# Design review: an antibody Fv against a Rotaria PDZ domain-containing protein

The surface covered by this binder comprised one face of a helix, the loop after it, and hydrophobic side chains on neighbouring strands. It belonged to a PDZ domain-containing protein from Rotaria, and the sequence used may be a single domain of that protein.

Target: MEDYLIEVNGQNIENLNHDQVVQCIRAVKHPEPLKLLVADAHTYEYYKGQKKIIHRGLPNIKVMPANRPTC

The binder was an antibody Fv of 225 residues.

Starting design: VH: QVQLVQSGAELKKPGASVKLSCKASGYTFTGYMMSWVKQATGQGLEWIGEIIIVLNTIYYNEKFKGRATLTADKSTSTAYMELRSLRSEDSAVYFCARTVGKYLIDIWGTGTTVTVSS VL: DIQMTQSPSSLSASVGDRVTITCKASDHIDSDLAWYQQKPGQAPRLLISGASSLETGVPSRFSGSGTGKDYTLTISSLQPEDFATYYCQQYDEAPATFGGGTKVEIK

Predicted complex (target, then binder):
Amino acid sequence: MEDYLIEVNGQNIENLNHDQVVQCIRAVKHPEPLKLLVADAHTYEYYKGQKKIIHRGLPNIKVMPANRPTC
Amino acid sequence: QVQLVQSGAELKKPGASVKLSCKASGYTFTGYMMSWVKQATGQGLEWIGEIIIVLNTIYYNEKFKGRATLTADKSTSTAYMELRSLRSEDSAVYFCARTVGKYLIDIWGTGTTVTVSS
Amino acid sequence: DIQMTQSPSSLSASVGDRVTITCKASDHIDSDLAWYQQKPGQAPRLLISGASSLETGVPSRFSGSGTGKDYTLTISSLQPEDFATYYCQQYDEAPATFGGGTKVEIK
Repeated sequence: MEDYLIEVNGQNIENLNHDQVVQCIRAVKHPEPLKLLVADAHTYEYYKGQKKIIHRGLPNIKVMPANRPTC
Repeated sequence: QVQLVQSGAELKKPGASVKLSCKASGYTFTGYMMSWVKQATGQGLEWIGEIIIVLNTIYYNEKFKGRATLTADKSTSTAYMELRSLRSEDSAVYFCARTVGKYLIDIWGTGTTVTVSS
Repeated sequence: DIQMTQSPSSLSASVGDRVTITCKASDHIDSDLAWYQQKPGQAPRLLISGASSLETGVPSRFSGSGTGKDYTLTISSLQPEDFATYYCQQYDEAPATFGGGTKVEIK
């Protein structure tokens, strides 16, 4: 069961092809970390079914690495 | 603390295969790429390839393409490199290497010595 | 592939000496150049990225400069812990390639 990648460093990549996504990842400048927005398959299919744009403000969307501890 | 701890030394015969492991800890595994680098005595450093872990996308140095296979297991935060059809010139220390952006290595693993002899 | 030509291949120096190591790329690498230090039996350690950006925890006696194809690592006052082998690496394009190394030895 794989997570779906939604954003790379704040850019939505859902409509980008694979090479374009790789270029987004390559654009990260050390020492800045790569920041990812991901959803599990169930969550992704739920929002895709509702035709929503997926963003970090939606429930069950994960930011990697975590912005802040939630506990 | 960020660590890349590699598997122990390997003694192999020509024609065999070896699969090396690299256990990552102290950071978000999928947030970086992982490269592999060969260091043979007197030959310096050679880049073998990298895996973009979040995409499961692999790029190989042409010199190793067809003999090397890079994989990663997200559930154990472990990267692997398999090298097939070993030759004596494959005797070297092999490093896994955390990679950021393009191909910059910021953290090196502990290294695994592979010895290939008849 | 971008070839990295590093010189000298070895040098002998005393504590306190100023040491300069050069690295020449066969094509422009947009300052995507790293310097590593490796001591015997150890993994390399990143010193400098982006040709001139010092890594956290690396002493300020290390500095990097250069643009285009020509890059330099300088150790302003060599210390006993600096006797090691140094490598440059271009990370602008695949395959990433390294210089042949410079072994810095005690005179």

All structures and binding effects described here were inferred by computation, not observed in experiments. Binder residues carry HC or LC for the heavy or light chain, and target residues carry no prefix. Numbering is sequential along each chain and follows no antibody scheme.

In the starting model, HC Met33, HC Ile52 and HC Leu55 covered Val21, Val22 and Ile25 on the helix, while HC Val54 reached Leu5 and Leu36 on the strands. HC Thr57 hydrogen-bonded to His18. Arg26 formed a salt bridge with HC Glu50 and hydrogen bonds with HC Lys102 and HC Tyr103. In the loop, His30 sat among HC Val100, HC Leu104, HC Asp106 and LC Glu55.

Each mutant carried one script-chosen change and was compared with the baseline, the best design up to that point.

## The helix and the His30 loop

Binding was evaluated for HC Thr57Glu, which was predicted to hurt it. This CDR-H2 threonine had both hydrogen-bonded to His18 and rested against it. The longer, charged glutamate kept only the bond, and elsewhere HC Tyr103 lost its hydrogen bond to Arg26. Either loss may have contributed.

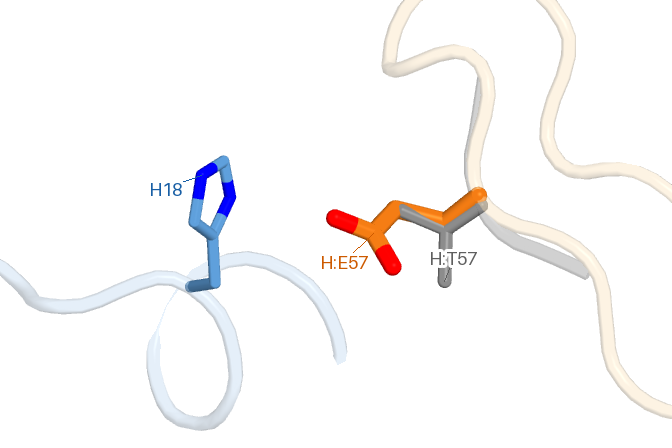
HC Thr57Glu beside target His18, with the old side chain in gray, the new one in orange and target residues in blue. Each close-up shows one of several predicted models, with close polar atoms joined by dashes; the text counts only contacts that most of the models share.

Under HC Tyr103Asp, in CDR-H3, predicted affinity moved downward. Aspartate traded the tyrosine's hydrogen bond and packing with Arg26 for a salt bridge, and HC Met33 came away from Ile25. Since Arg26 already paired with HC Glu50, a second acid may have added too little to offset these losses.

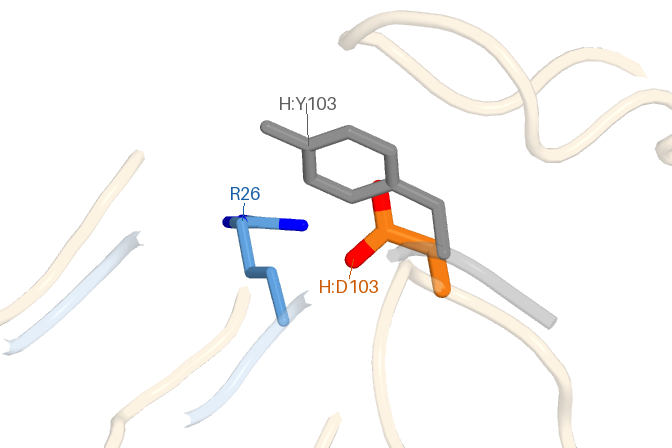
HC Tyr103Asp beside target Arg26.

Following HC Leu104Val, also in CDR-H3, the Fv was expected to bind less tightly. The shorter valine still lay against His30, and new contacts appeared from HC Tyr59 to Val22 and Arg26 and from LC Leu46 to His30. The contacts did not explain the decline.

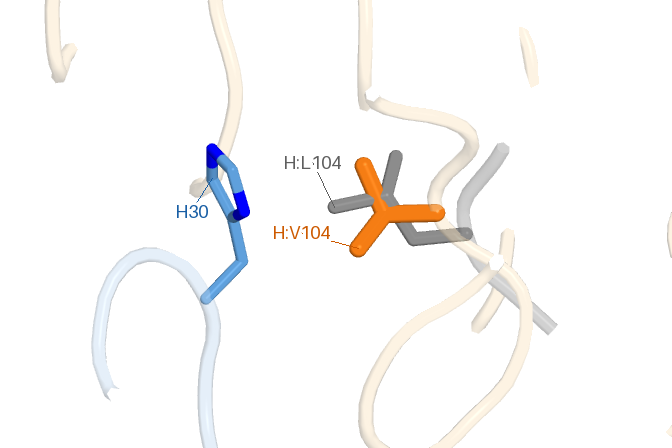
HC Leu104Val beside target His30.

HC Gly101Tyr sent predicted binding far below the baseline. The CDR-H3 glycine had only grazed Ile25, Arg26 and Val28, and with tyrosine the Fv could not be placed reliably on the target. There may have been no room for a ring, or the loop may have needed glycine's backbone freedom.

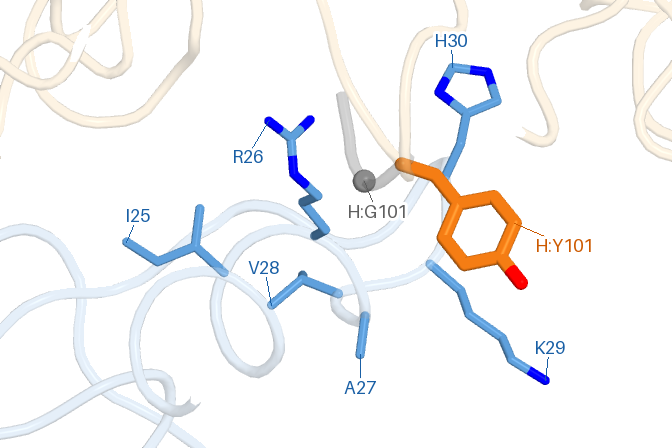
HC Gly101Tyr with the target stretch from Ile25 to His30.

## The strands and the adjoining helix face

Binding was evaluated for HC Thr30Met, which helped in the prediction and was carried forward as the new baseline. The CDR-H1 threonine had scarcely reached Leu36 and Met64, whereas methionine settled against Met64. A longer, flexible, nonpolar side chain plausibly closed the gap to this hydrophobic patch.

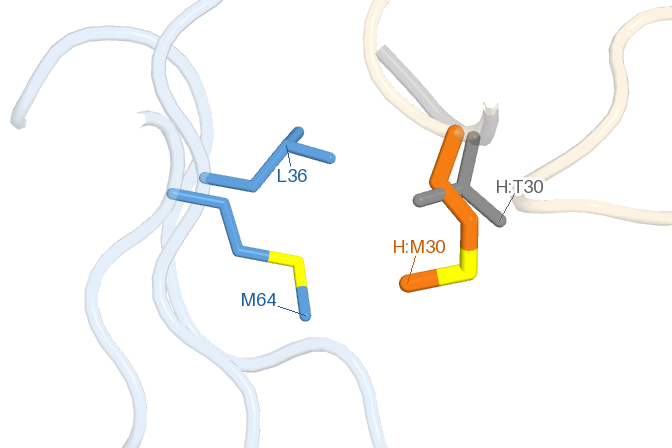
HC Thr30Met with target Leu36 and Met64.

Under HC Leu55Asp, modelled affinity fell steeply. The CDR-H2 leucine had covered Val21 and Ile25, and the mutant gave no trustworthy bound arrangement. Burying a carboxylate against these side chains would strip away its water without supplying a polar partner, a likely reason for the loss.

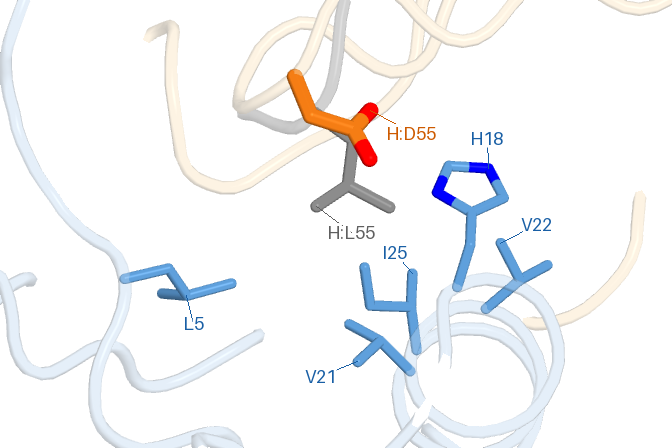
HC Leu55Asp, laid onto the earlier design's pose, with target Leu5, His18, Val21, Val22 and Ile25.

Following HC Glu50Asn, in CDR-H2, the Fv was predicted to bind far less tightly. Glutamate had formed the salt bridge to Arg26, and without it the complex could not be modelled with confidence. Asparagine is shorter and neutral, which suggested that the charge, the reach or both mattered.

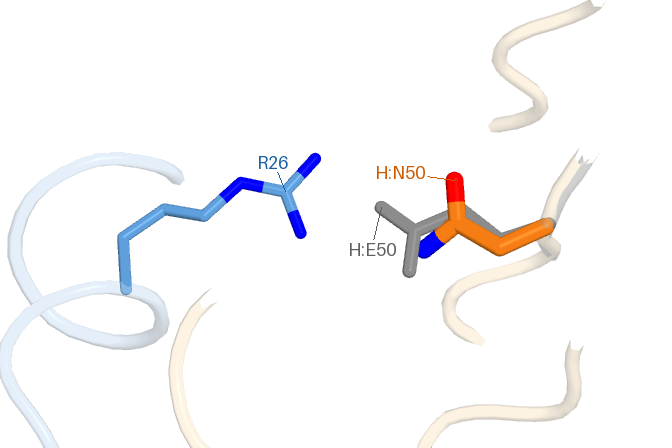
HC Glu50Asn, laid onto the earlier design's pose, with target Arg26.

HC Gly31Val raised predicted binding above the baseline and was kept alongside HC Met30. Glycine at this CDR-H1 position had only brushed Leu34, while valine nestled against Leu34, Leu36, Met64 and Pro65. Its compact, branched side chain appeared to fill a hydrophobic space that glycine had left open.

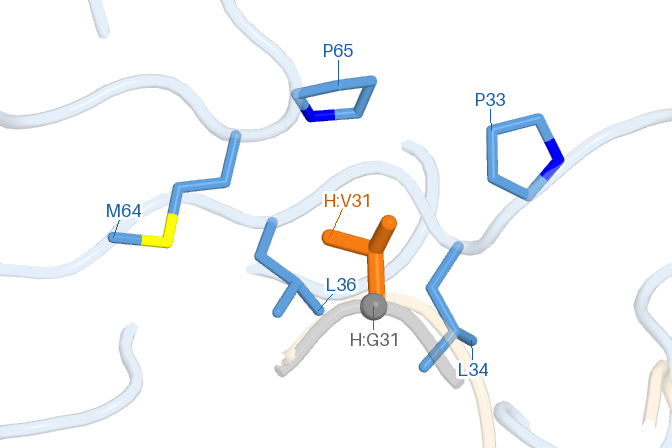
HC Gly31Val with target Pro33, Leu34, Leu36, Met64 and Pro65.

Binding was next computed for HC Val31Phe, which hurt it. Phenylalanine held on to Leu36 and Met64 but gave up Leu34 and Pro65. Two nearby baseline contacts also vanished, HC Thr28 with Pro65 and HC Met30 with Met64. The ring was probably too bulky to let the rest of the loop lie close.

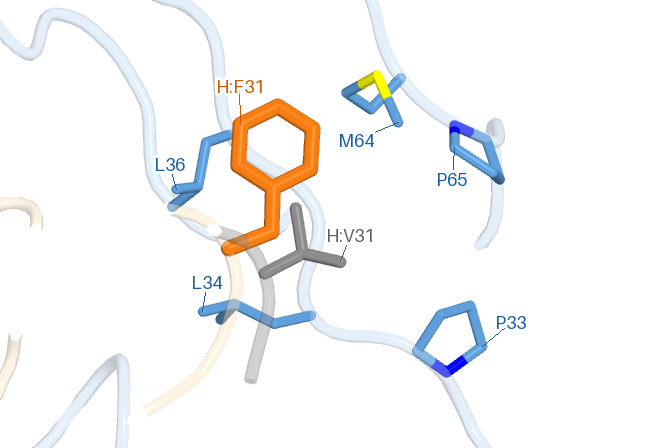
HC Val31Phe with target Pro33, Leu34, Leu36, Met64 and Pro65.

Under HC Thr57Asn, back at the helix, predicted affinity declined. Asparagine reproduced both the hydrogen bond and the packing with His18, so the contacts offered no explanation. Threonine's branched shape may have suited the local backbone better.

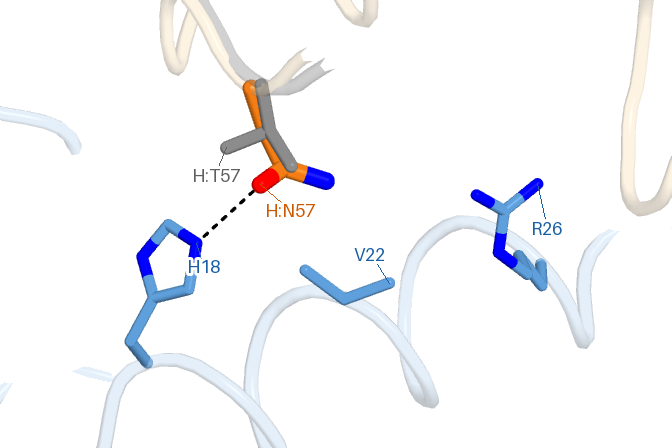
HC Thr57Asn with target His18, Val22 and Arg26.

## CDR-H3 and the light chain around Arg26 and His30

Following HC Leu104Met, the Fv was expected to bind about as tightly as the baseline, which kept its leucine. Methionine lay against His30 just as leucine had. Taken with the valine mutant, this suggested a preference for a longer nonpolar side chain without a branch next to the backbone.

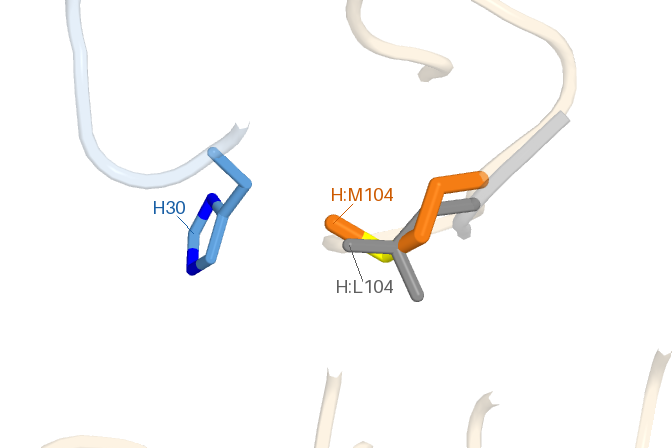
HC Leu104Met beside target His30.

HC Tyr103Pro left predicted binding roughly flat and was not adopted. Proline made no lasting contact with the target, giving up the tyrosine's hydrogen bond and packing with Arg26. Those interactions were perhaps dispensable, or proline may have compensated by stiffening the loop.

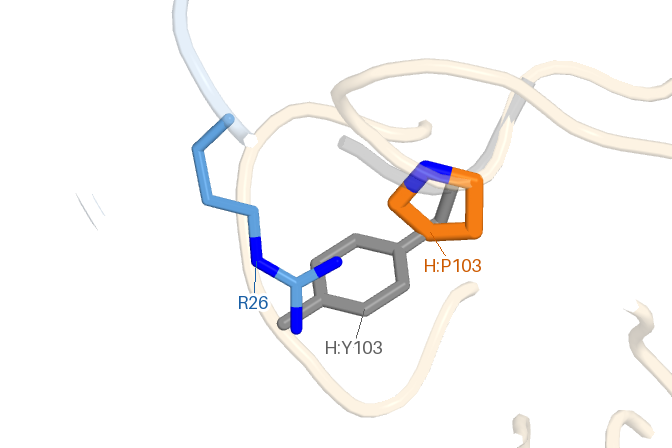
HC Tyr103Pro beside target Arg26.

Binding was evaluated for HC Tyr103Arg, which was predicted to hurt it severely. Arginine also found no stable partner, but this time the Fv shifted, separating HC Thr28 from Pro65 and HC Met33 from Ile25. As proline had been tolerated, losing tyrosine seemed an insufficient cause. Repulsion between the new positive charge and Arg26 was a likelier one.

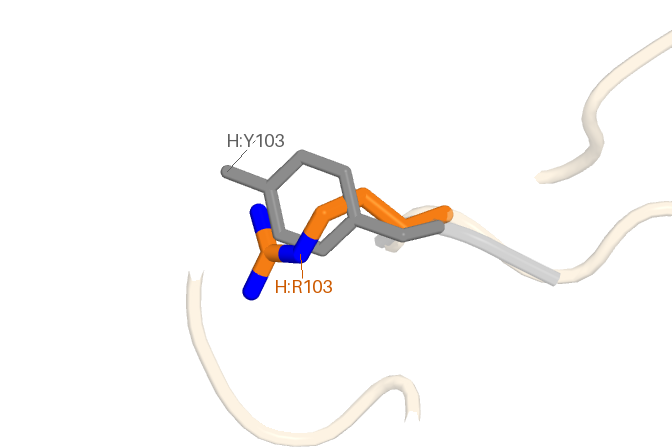
HC Tyr103Arg, with the old binder laid onto the new pose and no target residue close enough to draw.

Under LC Ser49Ile, a framework change, computed affinity dropped sharply. Serine had sat at the fringe of His30, whereas isoleucine met Arg56 with the Fv bound in a different orientation. The larger side chain may have crowded the residues around His30 and disfavored the original arrangement.

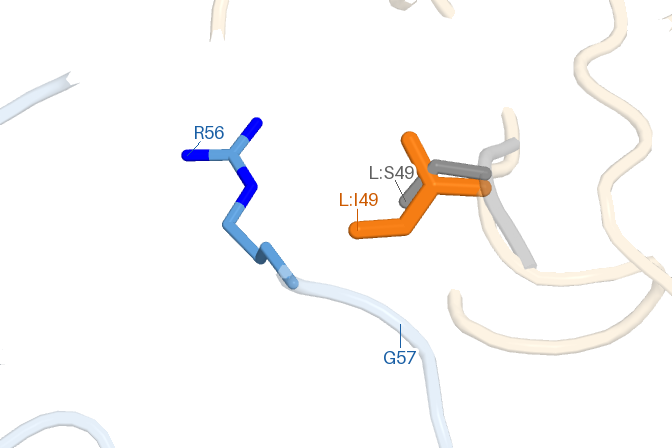
LC Ser49Ile, with the old binder laid onto the new pose, beside target Arg56 and Gly57.

## The surface under CDR-H2 and CDR-H1

Following HC Thr57Pro, the Fv was predicted to hold the target less tightly. Proline still leaned on His18 but, lacking a hydroxyl, lost the hydrogen bond. That bond could not be the whole explanation at this position, since glutamate and asparagine had kept it and also fared worse. Threonine's combination of shape and polarity seemed to matter.

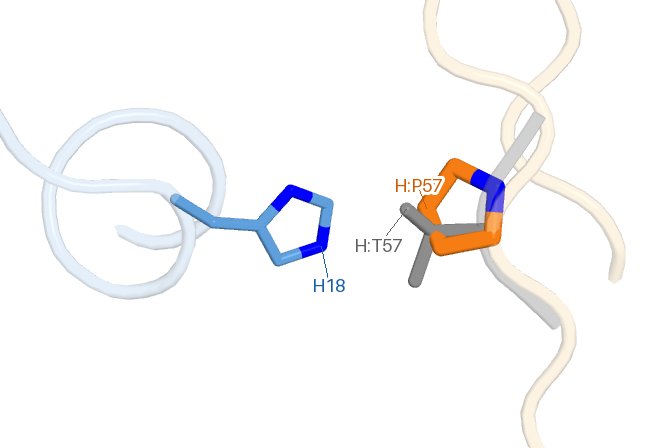
HC Thr57Pro beside target His18.

HC Tyr59Leu kept modelled binding about level with the baseline, and tyrosine was retained. This CDR-H2 residue had only skimmed His18, Val22 and Arg26, and leucine skimmed Arg26 alone. A hydrogen bond appeared between the backbones of HC Lys102 and Arg26, without evident benefit. The position looked peripheral.

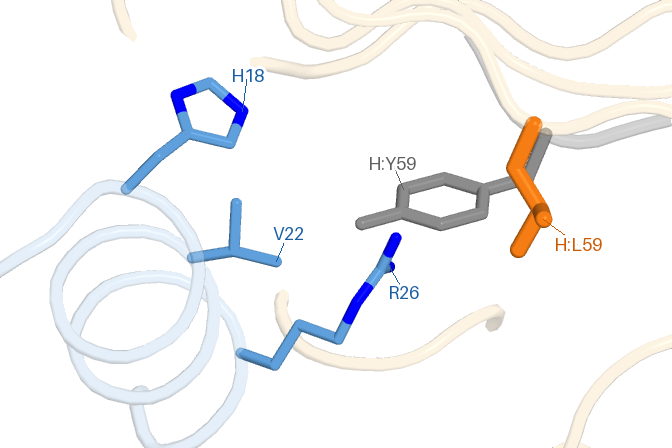
HC Tyr59Leu with target His18, Val22 and Arg26.

Binding was evaluated again for HC Leu55Asp, now on the baseline containing HC Val31, and the predicted loss was again large. The Fv took up a different position, with aspartate making only glancing contact with Leu16 and Gln20 in place of leucine's packing on Val21 and Ile25. The added CDR-H1 contacts apparently could not make up for a charge facing this hydrophobic surface.

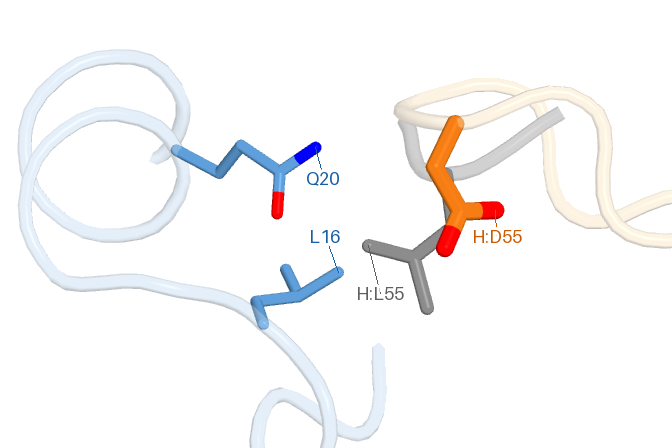
HC Leu55Asp, with the old binder laid onto the new pose, beside target Leu16 and Gln20.

Under HC Tyr32Val, in CDR-H1, predicted affinity moved downward. Tyrosine had made no consistent target contact, and valine only just reached Leu34, so the contacts did not account for the result. The ring may have supported the loop from within the antibody.

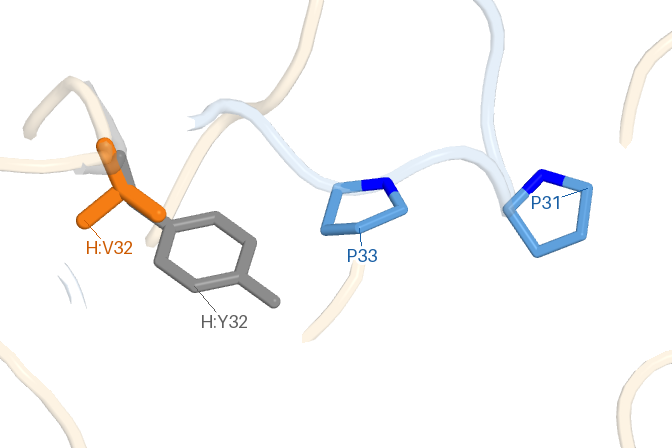
HC Tyr32Val with target Pro31 and Pro33.

## The whole interface

The best design combined HC Thr30Met and HC Gly31Val. Its predicted binding was far better than that of the starting design, although the interface was modelled with only moderate confidence.

Final design: VH: QVQLVQSGAELKKPGASVKLSCKASGYTFMVYMMSWVKQATGQGLEWIGEIIIVLNTIYYNEKFKGRATLTADKSTSTAYMELRSLRSEDSAVYFCARTVGKYLIDIWGTGTTVTVSS VL: DIQMTQSPSSLSASVGDRVTITCKASDHIDSDLAWYQQKPGQAPRLLISGASSLETGVPSRFSGSGTGKDYTLTISSLQPEDFATYYCQQYDEAPATFGGGTKVEIK

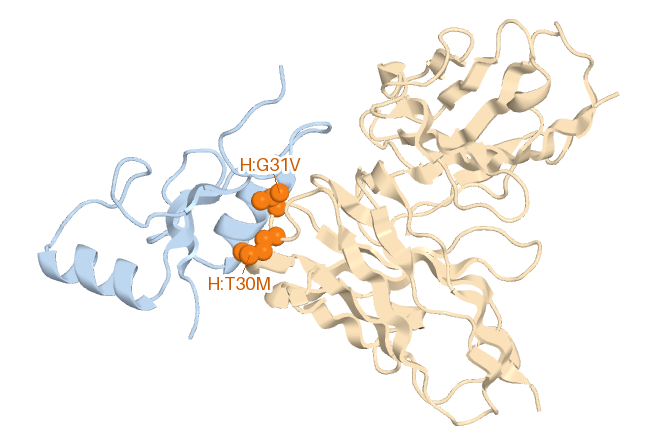
The final complex, with the target in pale blue, the binder in pale orange, and the side chains from HC Thr30Met and HC Gly31Val as orange spheres.

The predictions favored nonpolar side chains of fitting size over the patch formed by Leu34, Leu36, Met64 and Pro65. Both gains came there, from a long, flexible methionine at HC position 30 and a compact valine at HC position 31, where phenylalanine did less well.

On the helix, they favored hydrophobic cover for Val21, Val22 and Ile25, notably by HC Leu55, together with the acidic HC Glu50 opposite Arg26 and the small, polar HC Thr57 at His18. Near His30, leucine or methionine served at HC position 104, while HC Gly101 and LC Ser49 were best left small. HC position 59 tolerated leucine and HC position 103 tolerated proline, neither with any gain.

The predictions argued most strongly against an acid at HC position 55, loss of the HC Glu50 salt bridge, a positive charge at HC position 103, and added bulk at HC position 101 or LC position 49. They also disfavored aspartate at HC position 103 and valine in place of HC Leu104 or HC Tyr32, even though that tyrosine had no steady hold on the target.